# Antibody Edits at the Surface of a Phage Transcriptional Regulator

The surface covered by this antibody Fv was a patch of helices and connecting loops on a phage transcriptional regulator from Bacillaceae. It was rich in glutamate, with lysines and hydrophobic side chains among the acidic groups.

Target sequence: MEYKCRLRVILAEKEIKHGDFAKQINTSAAAFSSIVNNHTLPSFETTYKISEVLEMDIKEIWVRIRNDL

Starting design: VH: QVQLVQSGAEVKKPGASVKVSCKASGYIFTAYRINWMRQAPGQGLEWMGWINAQYRKTTYADKFQGRVTFTLDTSISTAYMELSRLRSDDTAVYYCARLLLNLPGVTGDYYIWGQGTLVTVSS VL: DVVMTQSPLSLPVTLGQPASISCRSSQSLLNIFGLTKLHWYLQKPGQSPQLLIYLASNRVSGVPDRFSGSGSGTDFTLKISRVEAEDVGVYYCMQSFQSPYTFGQGTKLEIK

Structure prediction before any mutation:
Amino acid sequence: MEYKCRLRVILAEKEIKHGDFAKQINTSAAAFSSIVNNHTLPSFETTYKISEVLEMDIKEIWVRIRNDL
Amino acid sequence: QVQLVQSGAEVKKPGASVKVSCKASGYIFTAYRINWMRQAPGQGLEWMGWINAQYRKTTYADKFQGRVTFTLDTSISTAYMELSRLRSDDTAVYYCARLLLNLPGVTGDYYIWGQGTLVTVSS
Amino acid sequence: DVVMTQSPLSLPVTLGQPASISCRSSQSLLNIFGLTKLHWYLQKPGQSPQLLIYLASNRVSGVPDRFSGSGSGTDFTLKISRVEAEDVGVYYCMQSFQSPYTFGQGTKLEIK
Repeated sequence: MEYKCRLRVILAEKEIKHGDFAKQINTSAAAFSSIVNNHTLPSFETTYKISEVLEMDIKEIWVRIRNDL
Repeated sequence: QVQLVQSGAEVKKPGASVKVSCKASGYIFTAYRINWMRQAPGQGLEWMGWINAQYRKTTYADKFQGRVTFTLDTSISTAYMELSRLRSDDTAVYYCARLLLNLPGVTGDYYIWGQGTLVTVSS
Repeated sequence: DVVMTQSPLSLPVTLGQPASISCRSSQSLLNIFGLTKLHWYLQKPGQSPQLLIYLASNRVSGVPDRFSGSGSGTDFTLKISRVEAEDVGVYYCMQSFQSPYTFGQGTKLEIK
């Protein structure tokens, strides 16, 4: 639970359908749903692919949850 | 519905600066980068860089070394390109564009260019 | 920088006939995720450029199906199966594989 996935908000703001995005990154609907809902973190390769496809830095997509403040 | 509307043509002298505006409508302005391109009369297209509206991060093509600055005013959904120390070879039509070239099946309005702004630099 | 080289630079075509434009990059545009970062634009006279084909072969929605893109690696082709009067303009290939993004020189398509 160290990171919050922002993909749901990001895709909504960009008006991109989850199904189209999952196909583009070659990820099953179930695997993508797990990523979007913070149940799993993607592999390193999938993380980079998502970053490239969205034209966003990884830190803009997965935000670290701070416990020291 | 997605539109990028640019400021009008400008005539400048060498050594001056120009600031071109690009007003966005029909989408959440901070959701996409704004790219800037230019096209000299009778010539091809040249990419100048982009600004990320969410975090105000910029990338500039090396050719414009310290002469170009991209800025934003998110309250009015407007991007700006300022080019300083103008030379005669900076005469061009300048374009802003929303580009996302990585996703299938989207409408043509995902790839929207402004109408262009002619900047003429003459002594 | 990635150099994009188009041929021909001038393309007179008889109305209703096919047209083909070639684009070559100085390095592969295929990234490690299988995306081919090559795109085709048309700039009609007096207008801003418009995207026709992205990622080498994907037609933008609303672009007529007489336009098709193909190729991989360093060699790419845009084909128009039957040229219409509205197809007149300058065609550019563009790479987004690495910064700075670069365009080909342009191919001016005219009806002869």

Antibody residues are marked HC (heavy chain) or LC (light chain) and numbered sequentially along each chain; residues with no chain label belong to the target. All structures and outcomes were computed, so every statement about binding is a prediction rather than a measurement.

## 1. HC Ala31→Gln / LC Phe33→Tyr

The mutant HC Ala31→Gln / LC Phe33→Tyr was strongly disfavored by the calculation relative to the starting design. HC Ala31, in CDR-H1, had nestled against Glu13 and Lys14, while LC Phe33, in CDR-L1, lay across Glu45, Tyr48, Lys49 and Glu52. Both edits added bulk and polarity at close contacts, but the mutant could not be placed reliably and neither could be blamed alone.

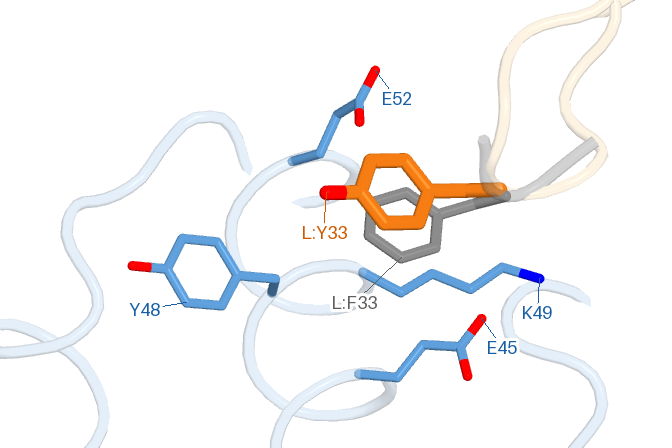
LC Phe33→Tyr, with the old side chain gray, the new one orange, and target Glu45, Tyr48, Lys49 and Glu52 blue. Only one of the repeated predictions is pictured each time, with dashes for its possible hydrogen bonds; the text follows the consensus of the predictions, so the two can differ.

## 2. HC Ile28→Val / HC Ala31→Val

Combining HC Ile28→Val / HC Ala31→Val was predicted to be harmful. The shorter HC Val28 only grazed Glu13, where isoleucine had rested. HC Val31 kept alanine's contacts, including its backbone hydrogen bond to Lys14, but HC Asn102 in CDR-H3 lost a hydrogen bond to the Val53 backbone. A branched side chain at HC position 31 may have shifted the fit.

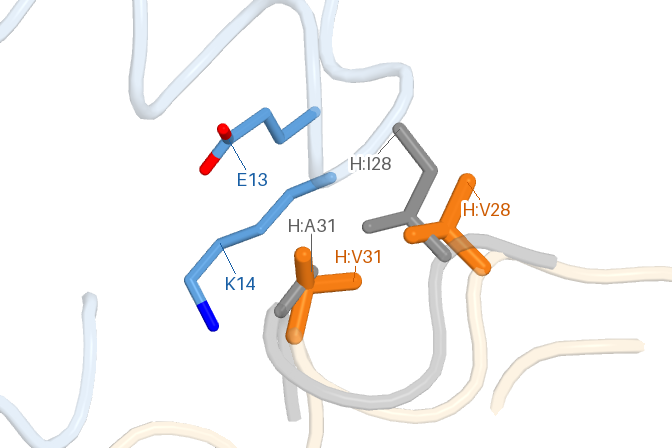
HC Ile28→Val / HC Ala31→Val beside target Glu13 and Lys14.

## 3. HC Tyr32→Arg / HC Lys57→Arg

With HC Tyr32→Arg / HC Lys57→Arg, the antibody was expected to be a much weaker binder. HC Tyr32 had leaned on Lys14 and hydrogen-bonded to its backbone, and HC Lys57, in CDR-H2, had formed a salt bridge with Asp57. No dependable structure emerged, although trading an aromatic ring for a positive charge beside Lys14 was a plausible liability.

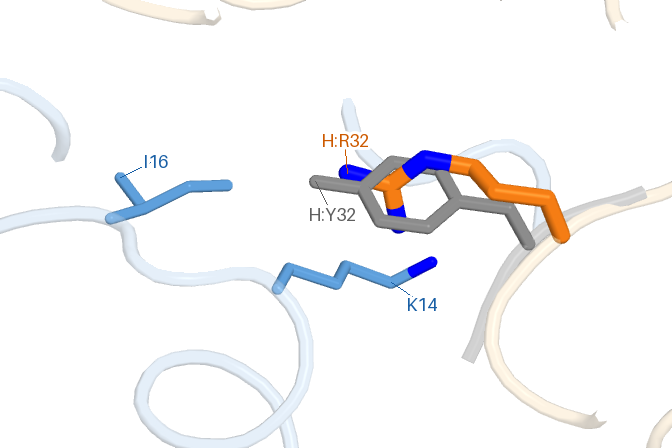
HC Tyr32→Arg near target Lys14 and Ile16.

## 4. HC Ile28→Tyr

The single edit HC Ile28→Tyr was predicted to be harmless but brought no gain. Tyrosine rested against Glu13 as isoleucine had, suggesting room for a larger side chain here. The starting design remained the best design so far.

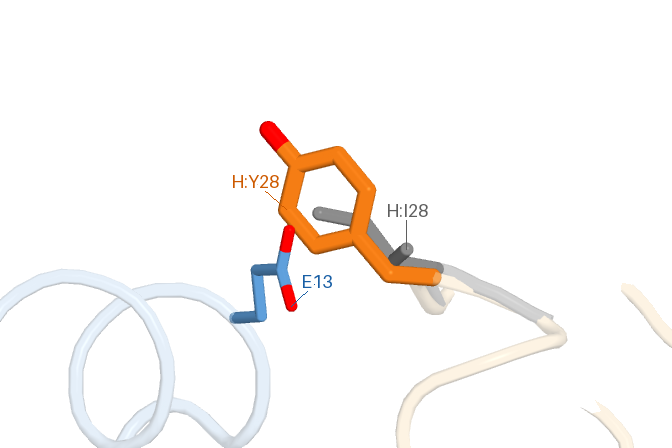
HC Ile28→Tyr next to target Glu13.

## 5. HC Tyr32→Leu / HC Tyr55→Pro

The mutant HC Tyr32→Leu / HC Tyr55→Pro underperformed in silico. It removed the rings that had contacted Lys14 and Glu60, respectively, and its position on the target was uncertain. Leucine may have been a poor substitute for a flat ring, or proline may have distorted the CDR-H2 backbone.

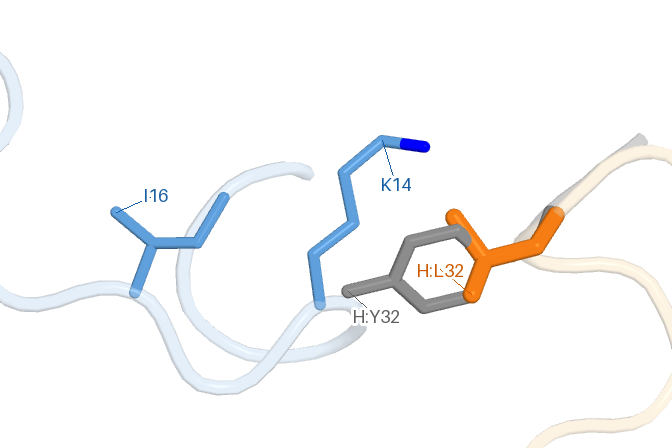
HC Tyr32→Leu with target Lys14 and Ile16.

## 6. HC Ile28→His / HC Asn102→Arg

The pair HC Ile28→His / HC Asn102→Arg was inferior by the score. HC Asn102 had hydrogen-bonded to the backbone of Glu52 and Val53, and through its own backbone to Gln24. A long arginine probably could not reproduce the geometry of that short amide, though the modelled complex was unreliable and the histidine might also have contributed.

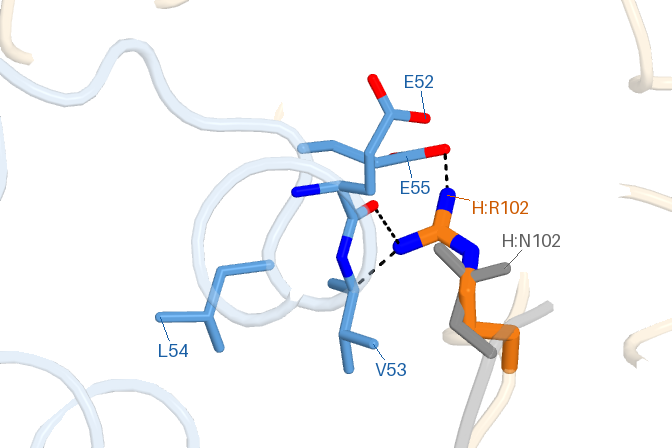
HC Asn102→Arg alongside target Glu52, Val53, Leu54 and Glu55.

## 7. HC Tyr32→Trp

On its own, HC Tyr32→Trp was about level by the score and was not kept. Tryptophan still lay against Lys14, but tyrosine's hydrogen bond disappeared, as did the one from HC Asn102 to Val53. The aromatic surface therefore seemed to matter more than the hydroxyl.

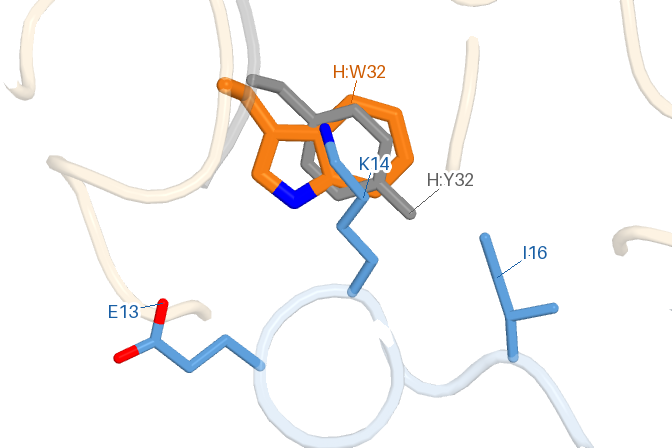
HC Tyr32→Trp among target Glu13, Lys14 and Ile16.

## 8. HC Ala31→Arg / HC Asn52→Arg

Introducing HC Ala31→Arg / HC Asn52→Arg was predicted to be harmful. HC Ala31 had fitted against Glu13 and Lys14, whereas HC Asn52 had only brushed Glu60. Arginines might seem suited to an acidic surface, yet no convincing arrangement was found, perhaps because their bulk outweighed any attraction.

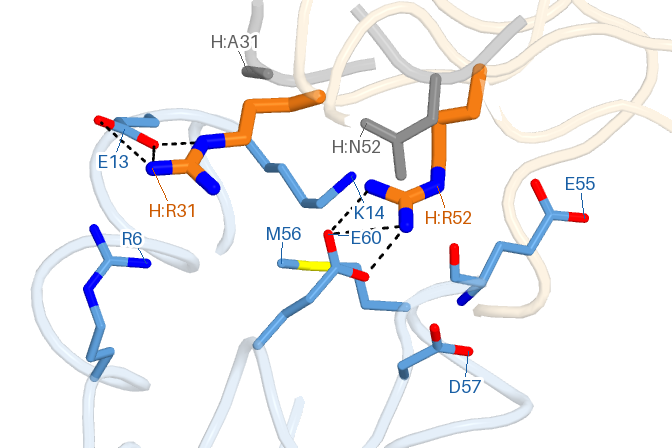
HC Ala31→Arg / HC Asn52→Arg with target residues including Glu13, Lys14, Asp57 and Glu60.

## 9. HC Leu99→Tyr / HC Asn102→Lys

The CDR-H3 mutant HC Leu99→Tyr / HC Asn102→Lys was expected to be a weaker binder. HC Leu99 had made only glancing contact with Glu55, while HC Asn102 had engaged the target backbone. The new contacts were uncertain; either losing the amide or crowding the loop with a ring could have been responsible.

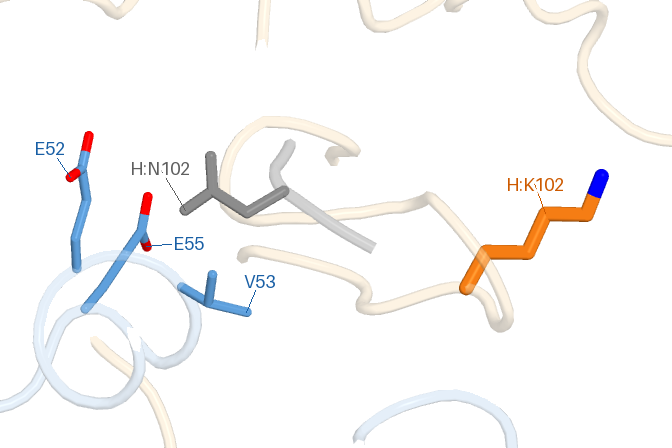
HC Asn102→Lys, overlaid on the earlier design's pose, near target Glu52, Val53 and Glu55.

## 10. HC Ala31→Glu / HC Tyr110→Lys

Together, HC Ala31→Glu / HC Tyr110→Lys were disfavored by the calculation. The first edit put a larger, acidic side chain near Glu13, and the second removed a tyrosine that had hydrogen-bonded to the Glu15 backbone. Crowding and charge repulsion were possible causes, but there was no trustworthy structure to support either.

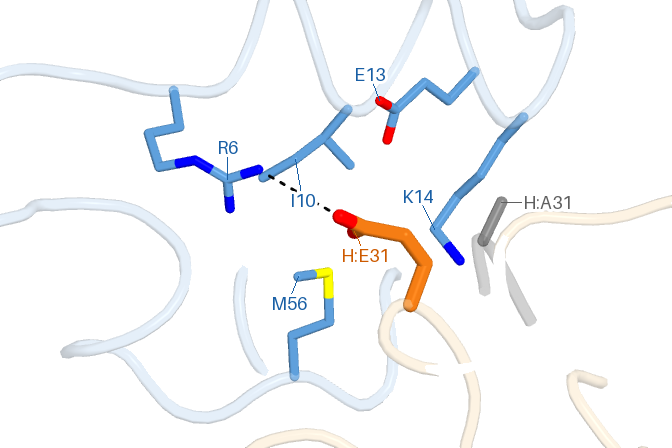
HC Ala31→Glu with target residues including Arg6, Glu13 and Lys14.

## 11. HC Ile28→Val

Made alone, HC Ile28→Val was predicted to be harmless, leaving the starting design in place. Valine preserved the contact with Glu13. By inference, the decline in mutant 2 came from HC Ala31→Val, either by itself or in combination with this edit.

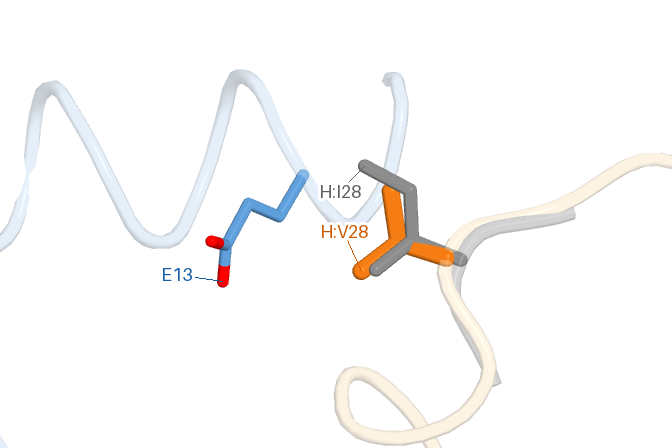
HC Ile28→Val beside target Glu13.

## 12. HC Tyr55→Ser / HC Pro104→Ile

The mutant HC Tyr55→Ser / HC Pro104→Ile outperformed the starting design in silico and became the best design so far. HC Ser55 gave up most of tyrosine's contact with Glu60. HC Ile104 lay against Gln24 as proline had, and added a backbone hydrogen bond to it. Proline lacks a backbone NH, so supplying one was a plausible source of the gain, although the edits were not tested separately.

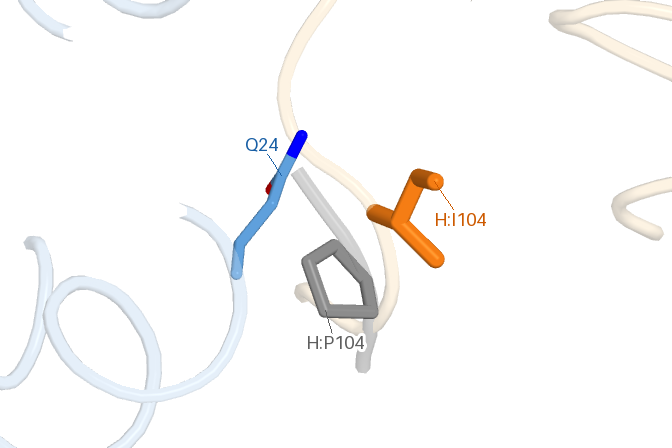
HC Pro104→Ile next to target Gln24.

## 13. HC Leu99→Asn

Added to mutant 12, HC Leu99→Asn was predicted to be very harmful. Leucine had scarcely reached Glu55, so its target contacts did not explain the result, and the mutant had no well-defined placement. The hydrophobic side chain may instead have supported the shape of CDR-H3.

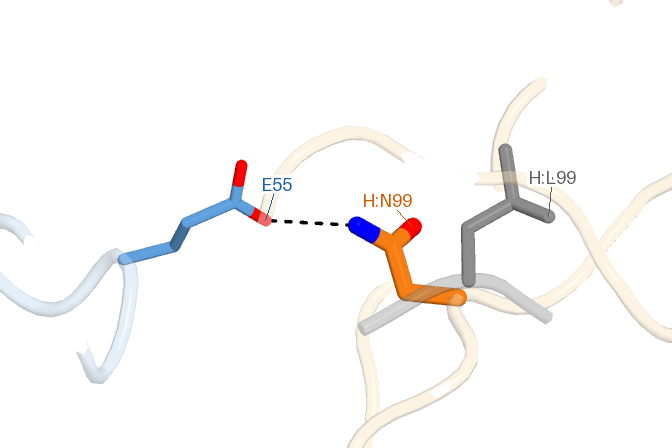
HC Leu99→Asn near target Glu55.

## 14. HC Tyr110→Phe

The edit HC Tyr110→Phe was neither favored nor disfavored by the calculation and was not retained. In mutant 12, HC Tyr110 no longer made consistent contact with the target, and phenylalanine merely skimmed Lys14, Glu15 and Ile16. The hydroxyl apparently contributed little in this setting.

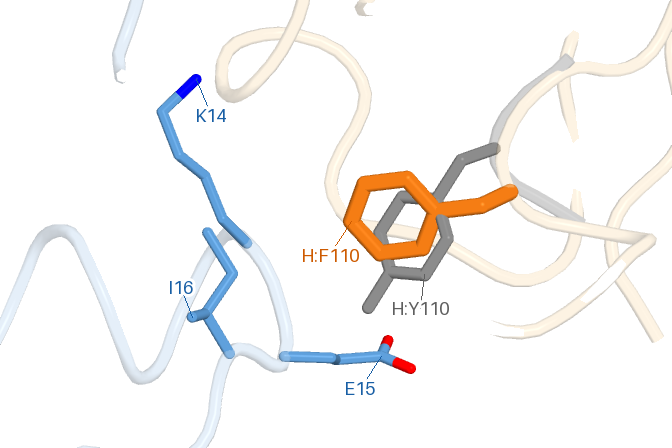
HC Tyr110→Phe with target Lys14, Glu15 and Ile16.

## 15. HC Leu99→Asn / HC Ile104→Thr

The combination HC Leu99→Asn / HC Ile104→Thr was far inferior to mutant 12 by the score. Threonine replaced the isoleucine lying against Gln24, but its contacts could not be assigned with confidence. Because HC Leu99→Asn alone had caused a large decline, the result said little about threonine.

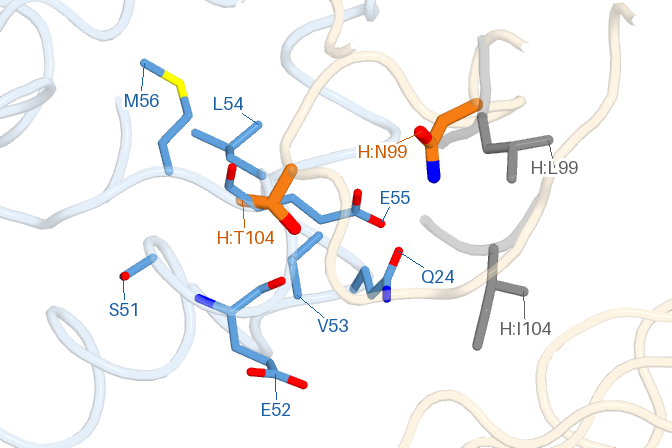
HC Leu99→Asn / HC Ile104→Thr, overlaid on the earlier design's pose, with target residues including Gln24, Val53 and Glu55.

## 16. HC Gln54→Lys / LC Asn31→Ser

With HC Gln54→Lys / LC Asn31→Ser, the antibody was expected to be a stronger binder than mutant 12, and both edits were carried forward. HC Gln54 had lightly touched Arg6 and Glu60; lysine formed a salt bridge with Glu13, despite lying near the positive Arg6. The smaller LC Ser31 kept asparagine's hydrogen bond to Glu52, while LC Leu35 and LC Lys37 now settled against that glutamate. The salt bridge, the closer light-chain fit or both could have accounted for the gain.

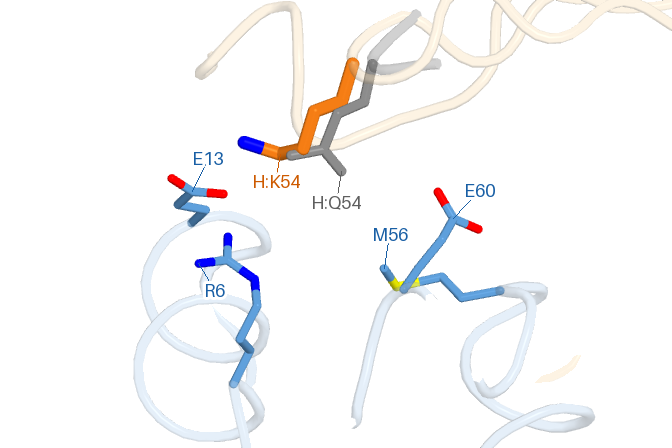
HC Gln54→Lys among target Arg6, Glu13, Met56 and Glu60.

## 17. HC Tyr32→Phe

Applied to mutant 16, HC Tyr32→Phe was predicted to be helpful and was kept. Phenylalanine stayed against Lys14 without hydrogen-bonding to its backbone. As with tryptophan, a ring seemed sufficient, although the contacts at this position did not explain why removing the hydroxyl was an advantage.

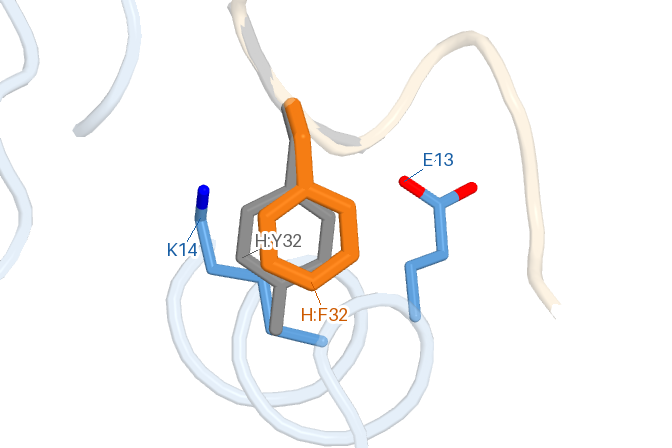
HC Tyr32→Phe beside target Glu13 and Lys14.

## The resulting design and its interface

Mutant 17 was the best overall and was far superior to the starting design by the score. Its complex was modelled with confidence, and it carried HC Tyr32→Phe / HC Gln54→Lys / HC Tyr55→Ser / HC Pro104→Ile / LC Asn31→Ser.

Final design: VH: QVQLVQSGAEVKKPGASVKVSCKASGYIFTAFRINWMRQAPGQGLEWMGWINAKSRKTTYADKFQGRVTFTLDTSISTAYMELSRLRSDDTAVYYCARLLLNLIGVTGDYYIWGQGTLVTVSS VL: DVVMTQSPLSLPVTLGQPASISCRSSQSLLSIFGLTKLHWYLQKPGQSPQLLIYLASNRVSGVPDRFSGSGSGTDFTLKISRVEAEDVGVYYCMQSFQSPYTFGQGTKLEIK

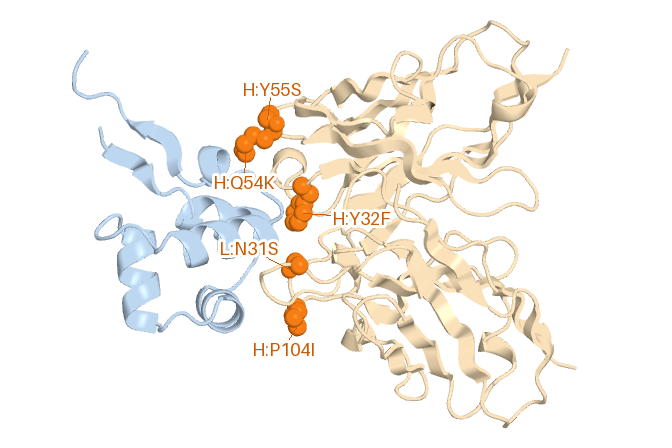
The whole final complex, with the target pale blue, the antibody pale orange, and side chains that differ from the start as orange spheres.

The predictions favored a CDR-H3 that combined backbone hydrogen bonds with hydrophobic contact. The compact HC Asn102 bonded to the Glu52 backbone, HC Leu103 covered Ile16, Phe21 and Val53, and HC Ile104 offered Gln24 both its side chain and its backbone. HC Arg33 and HC Leu100 lay against Glu55.

Around that loop, the favored design used a small residue at HC position 31 and an aromatic one, preferably phenylalanine, at HC position 32. HC Lys54 and HC Lys57 paired with Glu13 and Asp57. LC Phe33 spanned the helix bearing Glu52, whose side chain was met by the small, polar LC Ser31 and the positive LC Lys37. HC position 28 tolerated valine or tyrosine, and HC position 110 tolerated phenylalanine.

The clearest edit to avoid was the polar HC Leu99→Asn, despite that residue's slight contact with the target. Paired edits also argued, less directly, against enlarging HC Ala31, removing the ring at HC position 32, or replacing HC Asn102 with a long basic side chain. Even on this acidic surface, added positive charge was favored only in the mutant where it reached a specific partner.